# Interface mutations in a minibinder against a Myxococcota response regulator

The target was a response regulator from Myxococcota, or possibly one domain of it: MSDGEEGRREVWVVEDDRALLQGLLTLIRDRGHRARGFSDPRRALKEALARPPKVLITDYQMPGLDGVELAKTLREKLGPKVPRIFLVSGSRMRRVELTQFDQVLRKPFRFVDLLAMVERALEGPRRRRSGQRLRAVDRADREAFESRSKRRAASEE

The starting design was a 66-residue minibinder: QEDLVEELEKAGDKASQEKLYRKFVRIVREKIKSEHAKQFITTNVAEIMQGGDKKALIKLMQAMLQ

Structure prediction before any mutation:
Amino acid sequence: MSDGEEGRREVWVVEDDRALLQGLLTLIRDRGHRARGFSDPRRALKEALARPPKVLITDYQMPGLDGVELAKTLREKLGPKVPRIFLVSGSRMRRVELTQFDQVLRKPFRFVDLLAMVERALEGPRRRRSGQRLRAVDRADREAFESRSKRRAASEE
Amino acid sequence: QEDLVEELEKAGDKASQEKLYRKFVRIVREKIKSEHAKQFITTNVAEIMQGGDKKALIKLMQAMLQ
């Protein structure tokens, strides 16, 4: 098969924090997935418009172009070819901003939760796990988990 | 760092490996300036260790220091 089909199965990570970007790429690649990293969201946008990946993970707050603007532009320009877009955010967001994303994770987040979201997206909509109880953490559960983590971190200081 | 990587590869039992992992994590967190990257390590190191893949943890730490 051609390089184009392999590119479609790639996971892209857009994250201006270089240490976090490299960590995510390493873990995704260690699980056997093809991954590309972008520390500059404008370059990620340009390349995704030319050849979109299957999955794009983006941070929210980035210099030059934030994750909401990135996702909006990709959806407007790519239509049905738009990747599955996942947000990772350290900041609280308005509900209307979240409509641009297929799923959202709050920082700090568990890699296994992100990986489950990625693997489900790479396998397509027809695949289901047995029992459906092996779900990715939904938005409400992620927010509850994040709130619990903040209380624990604060008590440790 | 290279000495700690070699020590992790040589450690034979899980208690020794876990102690070296904690030391390695502590050193990496001290060198990383990004708070989100530090939080990611703290949140995820236990699950990576529980999976028993010490090479993945070493690769992660080396990549995040670059």

The target's site comprised a helical face from A19 to D30, nearby acidic residues D17 and D59, and the stretch from K107 to V112. The binder met it mainly through helices 3 and 4. All structures and binding effects described here were computed, and none is an experimental finding.

## 1. L60M

Binder L60, in helix 4, rested against target G23 and L27. For L60M, the predicted outcome was a gain of affinity, and the mutation was carried forward. Methionine touched the same residues, so its flexible, unbranched chain may simply have fitted better over the small glycine.

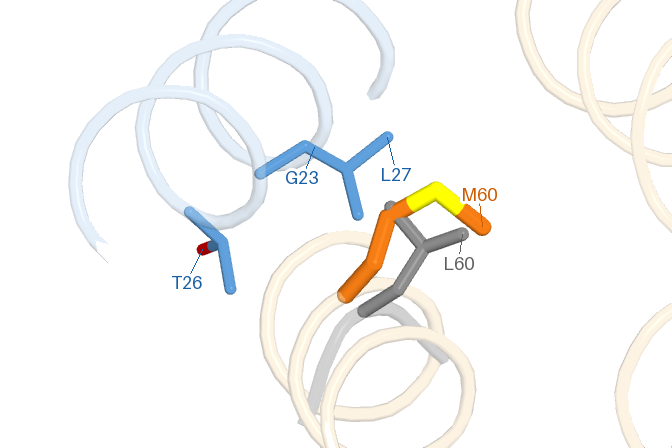
L60M beside target G23, T26 and L27, with the old side chain gray, the new orange and target residues blue. The close-ups each come from a single predicted structure, whose polar contacts are dashed; the text follows the consensus of the predictions, so the two can differ.

## 2. E2H, R22Q and M64Y

Binder E2 and R22 made no lasting target contact, while M64 in helix 4 covered target A19 and G23. The modelled result was a regression from the best design so far. Tyrosine hydrogen-bonded to their backbone, but binder N44 lost its bond to target F109, suggesting a disturbance across the interface.

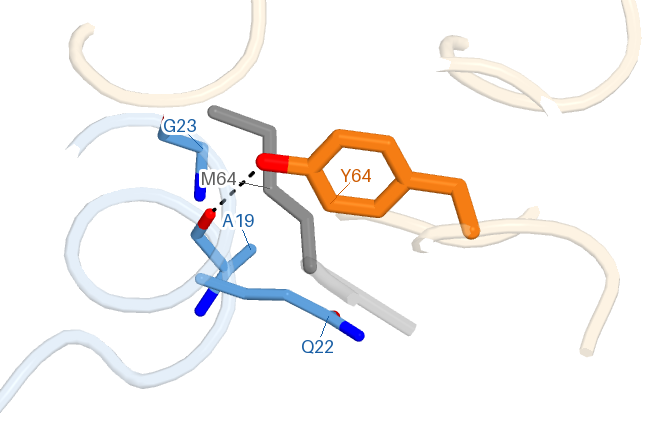
M64Y near target A19, Q22 and G23, with the old binder superposed on the new pose.

## 3. M64Y

Here only binder M64, lying over target A19 and G23, was replaced. In the predictions, M64Y appeared highly detrimental to binding. The backbone hydrogen bonds formed again, but perhaps could not offset the cost of fitting a rigid ring against the helix.

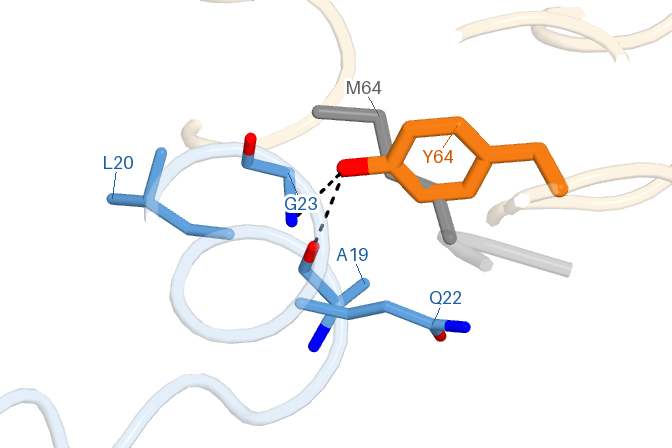
M64Y beside target A19, L20, Q22 and G23.

## 4. H36D, T42I and A63V

Binder H36, in helix 3, grazed target D17, L20 and K107; T42 had no steady partner, and A63 touched target Q22. Together the mutations were expected to weaken binding. V63 kept that contact, and D36 formed a salt bridge with target K107, but repulsion from target D17 and D59 may have outweighed it.

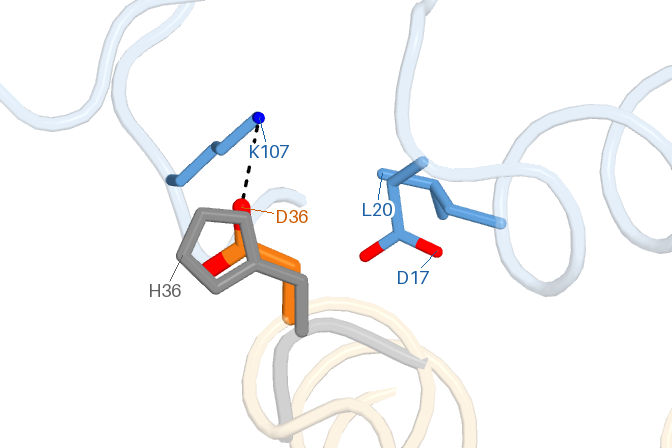
H36D among target D17, L20 and K107.

## 5. Q39W

Binder Q39, in helix 3, lay against the target's loop residue P108. In predicted binding, the Q39W mutant underperformed the best design so far. Tryptophan met the same proline and found no new partner; the contacts did not explain the loss.

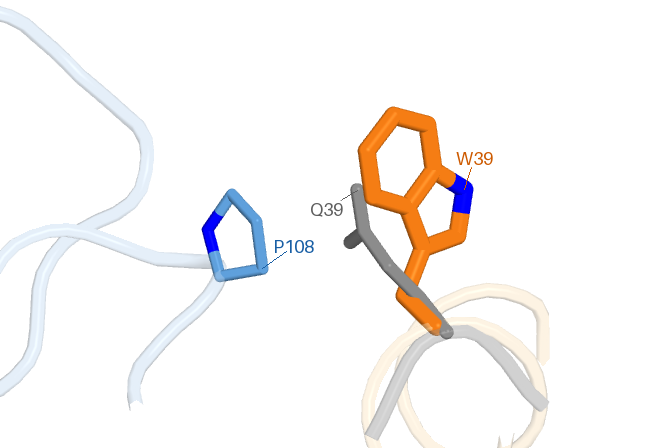
Q39W beside target P108.

## 6. S34N, H36E and A37L

The binder's loop residue S34 hydrogen-bonded to target D17, H36 skimmed target D17, L20 and K107, and A37 touched target A19. The predicted outcome was a large loss of affinity. N34 kept the bond and L37 added target L20, but binder M64 lost its packing. E36 paired with target K107 near the acidic E15, D17 and D59, again suggesting repulsion.

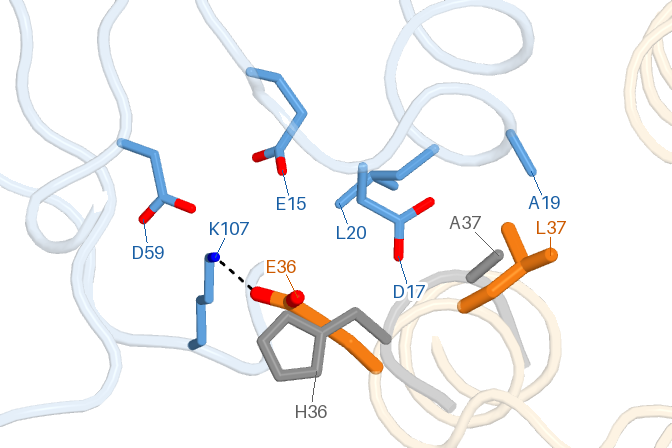
H36E and A37L with target E15, D17, A19, L20, D59 and K107.

## 7. Q39E, E47R and M60I

Binder Q39 touched target P108, E47 in helix 3 formed a salt bridge with target R110, and M60 covered target G23 and L27. Computed binding fell far below that of the best design so far. E39 scarcely reached the proline, and I60 added target T26. R47 put a positive charge beside target R110, a plausible but unisolated cause.

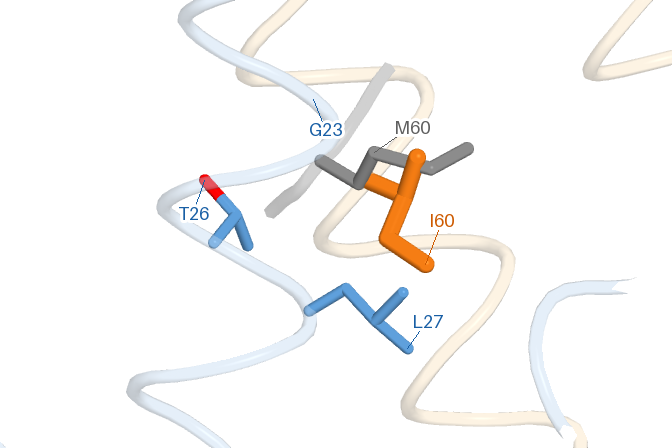
M60I beside target G23, T26 and L27.

## 8. A37R, F40L and M64A

Binder F40, in helix 3, nestled among target L20, L24, L27, F109 and F111; A37 and M64 shared target A19, with M64 also reaching G23. The combination appeared severely detrimental to predicted binding. No reliable bound arrangement emerged. Shrinking the central aromatic residue may have underfilled the hydrophobic patch, although either accompanying mutation could have contributed.

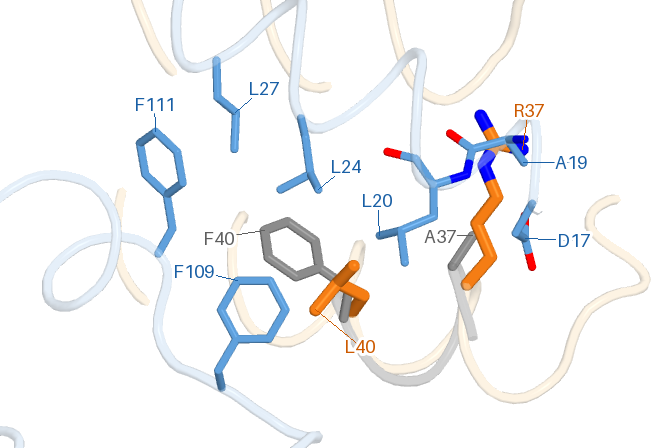
F40L and A37R superposed on the earlier design's pose, with target D17, A19, L20, L24, L27, F109 and F111.

## 9. V45S

Binder V45 lay in helix 3 without steadily touching the target. V45S was expected to leave binding about unchanged and was not kept. Serine likewise found no partner, which probably explained the tolerance.

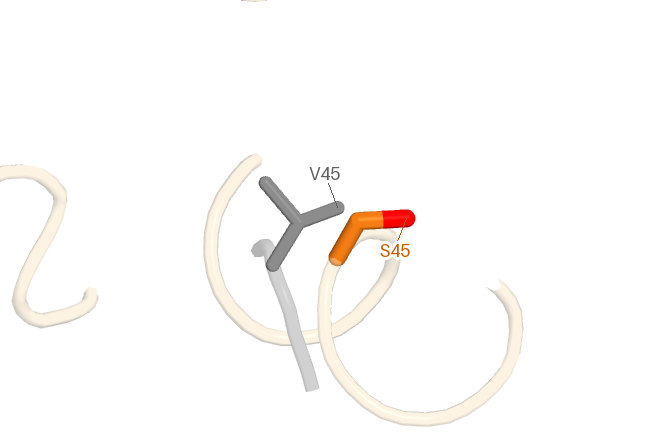
V45S, with no target residue near enough to draw.

## 10. N44D, E47Y and K59Y

Binder N44, in helix 3, hydrogen-bonded to the backbone of target F109 and F111; E47 paired with target R110, and K59 brushed target T26 and D30. In modelled binding, this mutant greatly underperformed the best design so far. It could not be placed reliably. Losing the amide's hydrogen-bond donor together with the salt bridge may have released this edge of the interface.

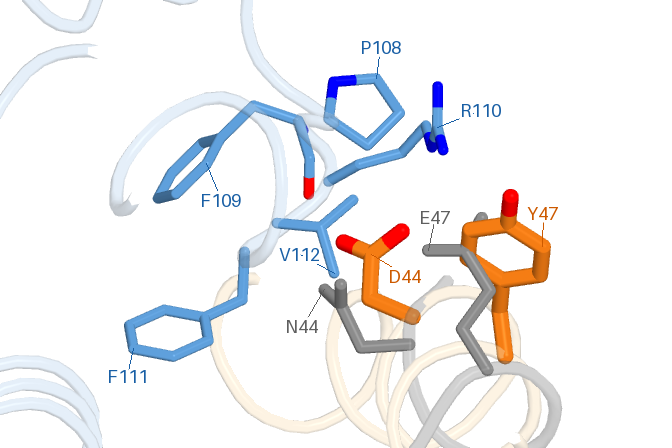
N44D and E47Y superposed on the earlier design's pose, with target P108 through V112.

## 11. I27R, H36Q and M64Y

Binder I27, in helix 2, had no lasting target contact; H36 grazed target D17, L20 and K107, and M64 covered target A19 and G23. The predicted outcome was a loss of affinity. Q36 hydrogen-bonded to target K107 and Y64 to the target backbone, while binder M60 lost target G23. Tyrosine, unfavorable alone, was the likeliest cause.

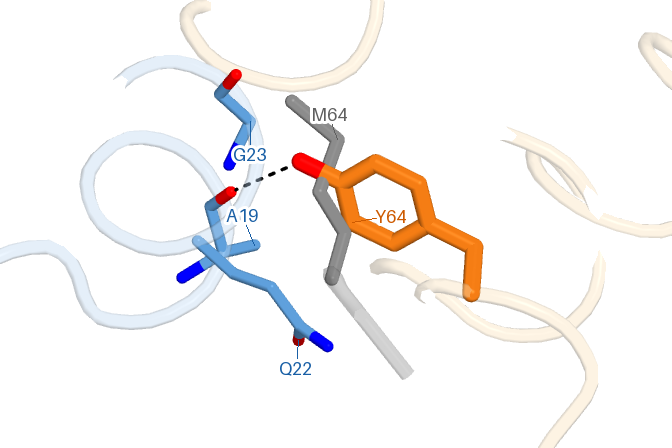
M64Y near target A19, Q22 and G23, with the old binder overlaid on the new pose.

## 12. S16T, E47D and M64L

Binder S16, in helix 2, lacked a steady partner; E47 paired with target R110, and M64 covered target A19 and G23. The computed result was a marked regression from the best design so far. D47 preserved the salt bridge, whereas L64 lost target A19. Shorter reach at either position may have mattered.

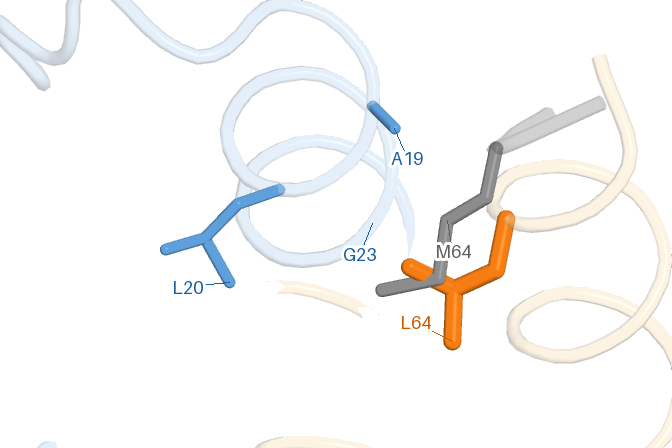
M64L beside target A19, L20 and G23.

## 13. K59Y

Binder K59, in helix 4, only brushed target T26 and D30. K59Y appeared inconsequential for predicted binding and was not retained. Tyrosine merely grazed target T26, consistent with a peripheral position, which suggested that mutant 10 had suffered mainly from its other mutations.

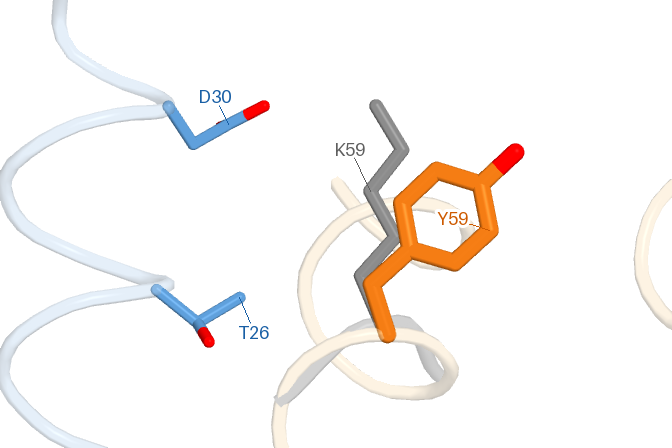
K59Y near target T26 and D30.

## 14. A56H

Binder A56, in helix 4, sat against target D30. A56H was expected to weaken binding. Histidine added a hydrogen bond to that aspartate, and binder D53 no longer lay near its like charge. These seemingly favorable changes left the loss unexplained.

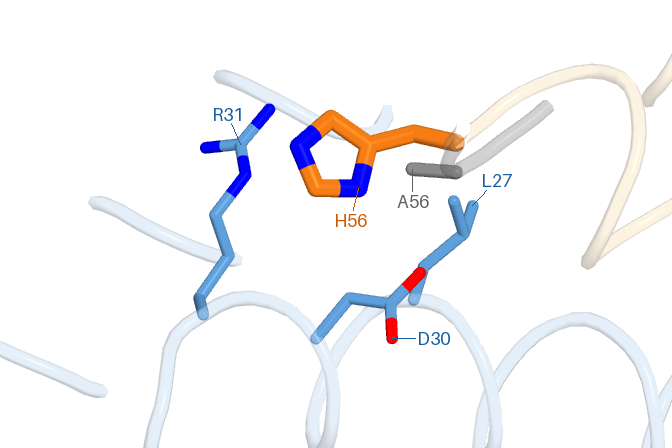
A56H beside target L27, D30 and R31.

## 15. E2H, H36Q and N44A

Binder E2 had no steady partner, H36 skimmed target D17, L20 and K107, and N44 bonded to the backbone of target F109 and F111. In predicted binding, this mutant outperformed the best design so far, and all three mutations were kept alongside L60M.

The binder shifted. Q36 packed against target L20 and hydrogen-bonded to target K107, while A44 hardly reached target F111. Binder T43 and E47 now engaged F111, with E47 exchanging its salt bridge for a backbone hydrogen bond. The small alanine may have permitted this reseating, but no mutation could be credited individually.

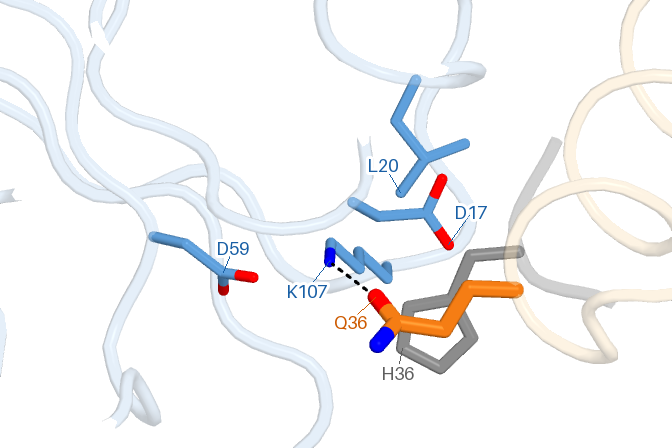
H36Q among target D17, L20, D59 and K107.

## 16. A44D

The binder's newly adopted A44 made only glancing contact with target F111. For A44D, the predicted outcome was a large loss of affinity. Aspartate pressed against F111, while binder T43 lost its packing there and E47 its backbone bond. A charge probably fitted poorly against this nonpolar surface, in agreement with mutant 10.

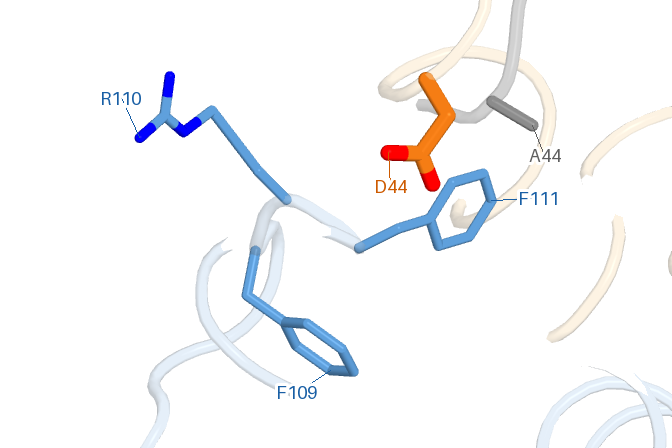
A44D beside target F109, R110 and F111.

## 17. M60L

Binder M60 now lay against target G23, L27 and F111. Restoring leucine gave a modelled regression from the best design so far. The pose shifted, leaving L60 only skimming target G23, T26 and L27. As in the first mutant, methionine's reach and flexibility seemed to suit this surface.

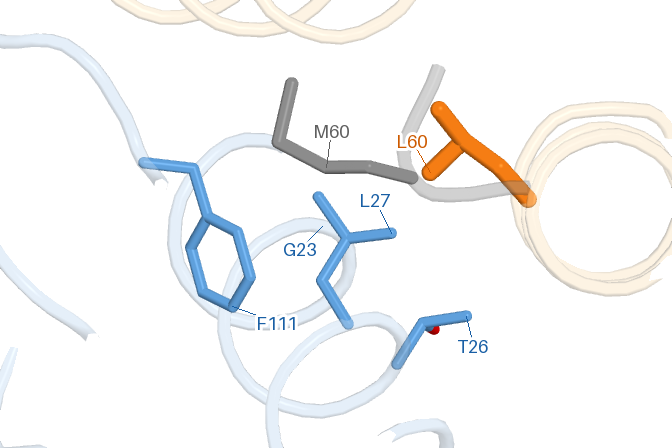
M60L beside target G23, T26, L27 and F111.

## What the target wants from a binder

The overall best was mutant 15, carrying E2H, H36Q, N44A and L60M, which was predicted to bind far better than the starting design: QHDLVEELEKAGDKASQEKLYRKFVRIVREKIKSEQAKQFITTAVAEIMQGGDKKALIKMMQAMLQ

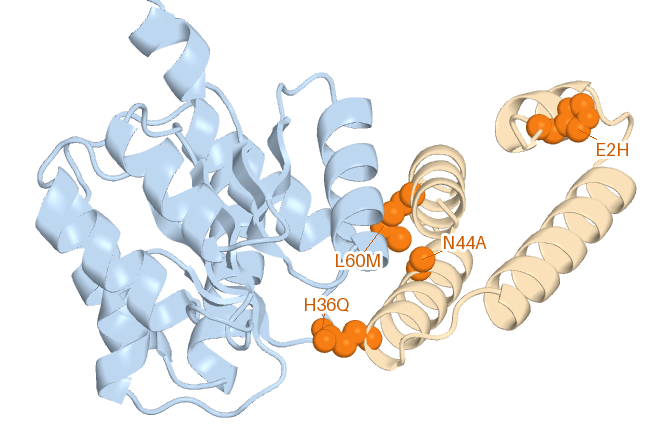
The final complex, with the target pale blue, the binder pale orange and side chains that differ from the start as orange spheres.

The predictions favored a hydrophobic center, with binder F40 among target L20, L24, F109 and F111, and methionines at binder positions 60 and 64 along the target helix. M60 had the clearest support, surpassing leucine in two backgrounds; the case for F40 rested on its contacts and one combined mutant.

Around this center, the favored design placed binder S34 against target D17, neutral Q36 against target K107, and E47 against the backbone of target F111 and V112, with a small alanine at binder position 44. Binder K59 ended in a salt bridge with target D30, although it had earlier tolerated tyrosine.

On the binder, the predictions disfavored aspartate at 44, tyrosine at 64, tryptophan at 39 and histidine at 56. Combined mutants argued more tentatively against acids at 36 and arginine at 47. Added hydrogen bonds or salt bridges often accompanied weaker predicted binding, so side-chain fit and neighboring charges seemed the better guides.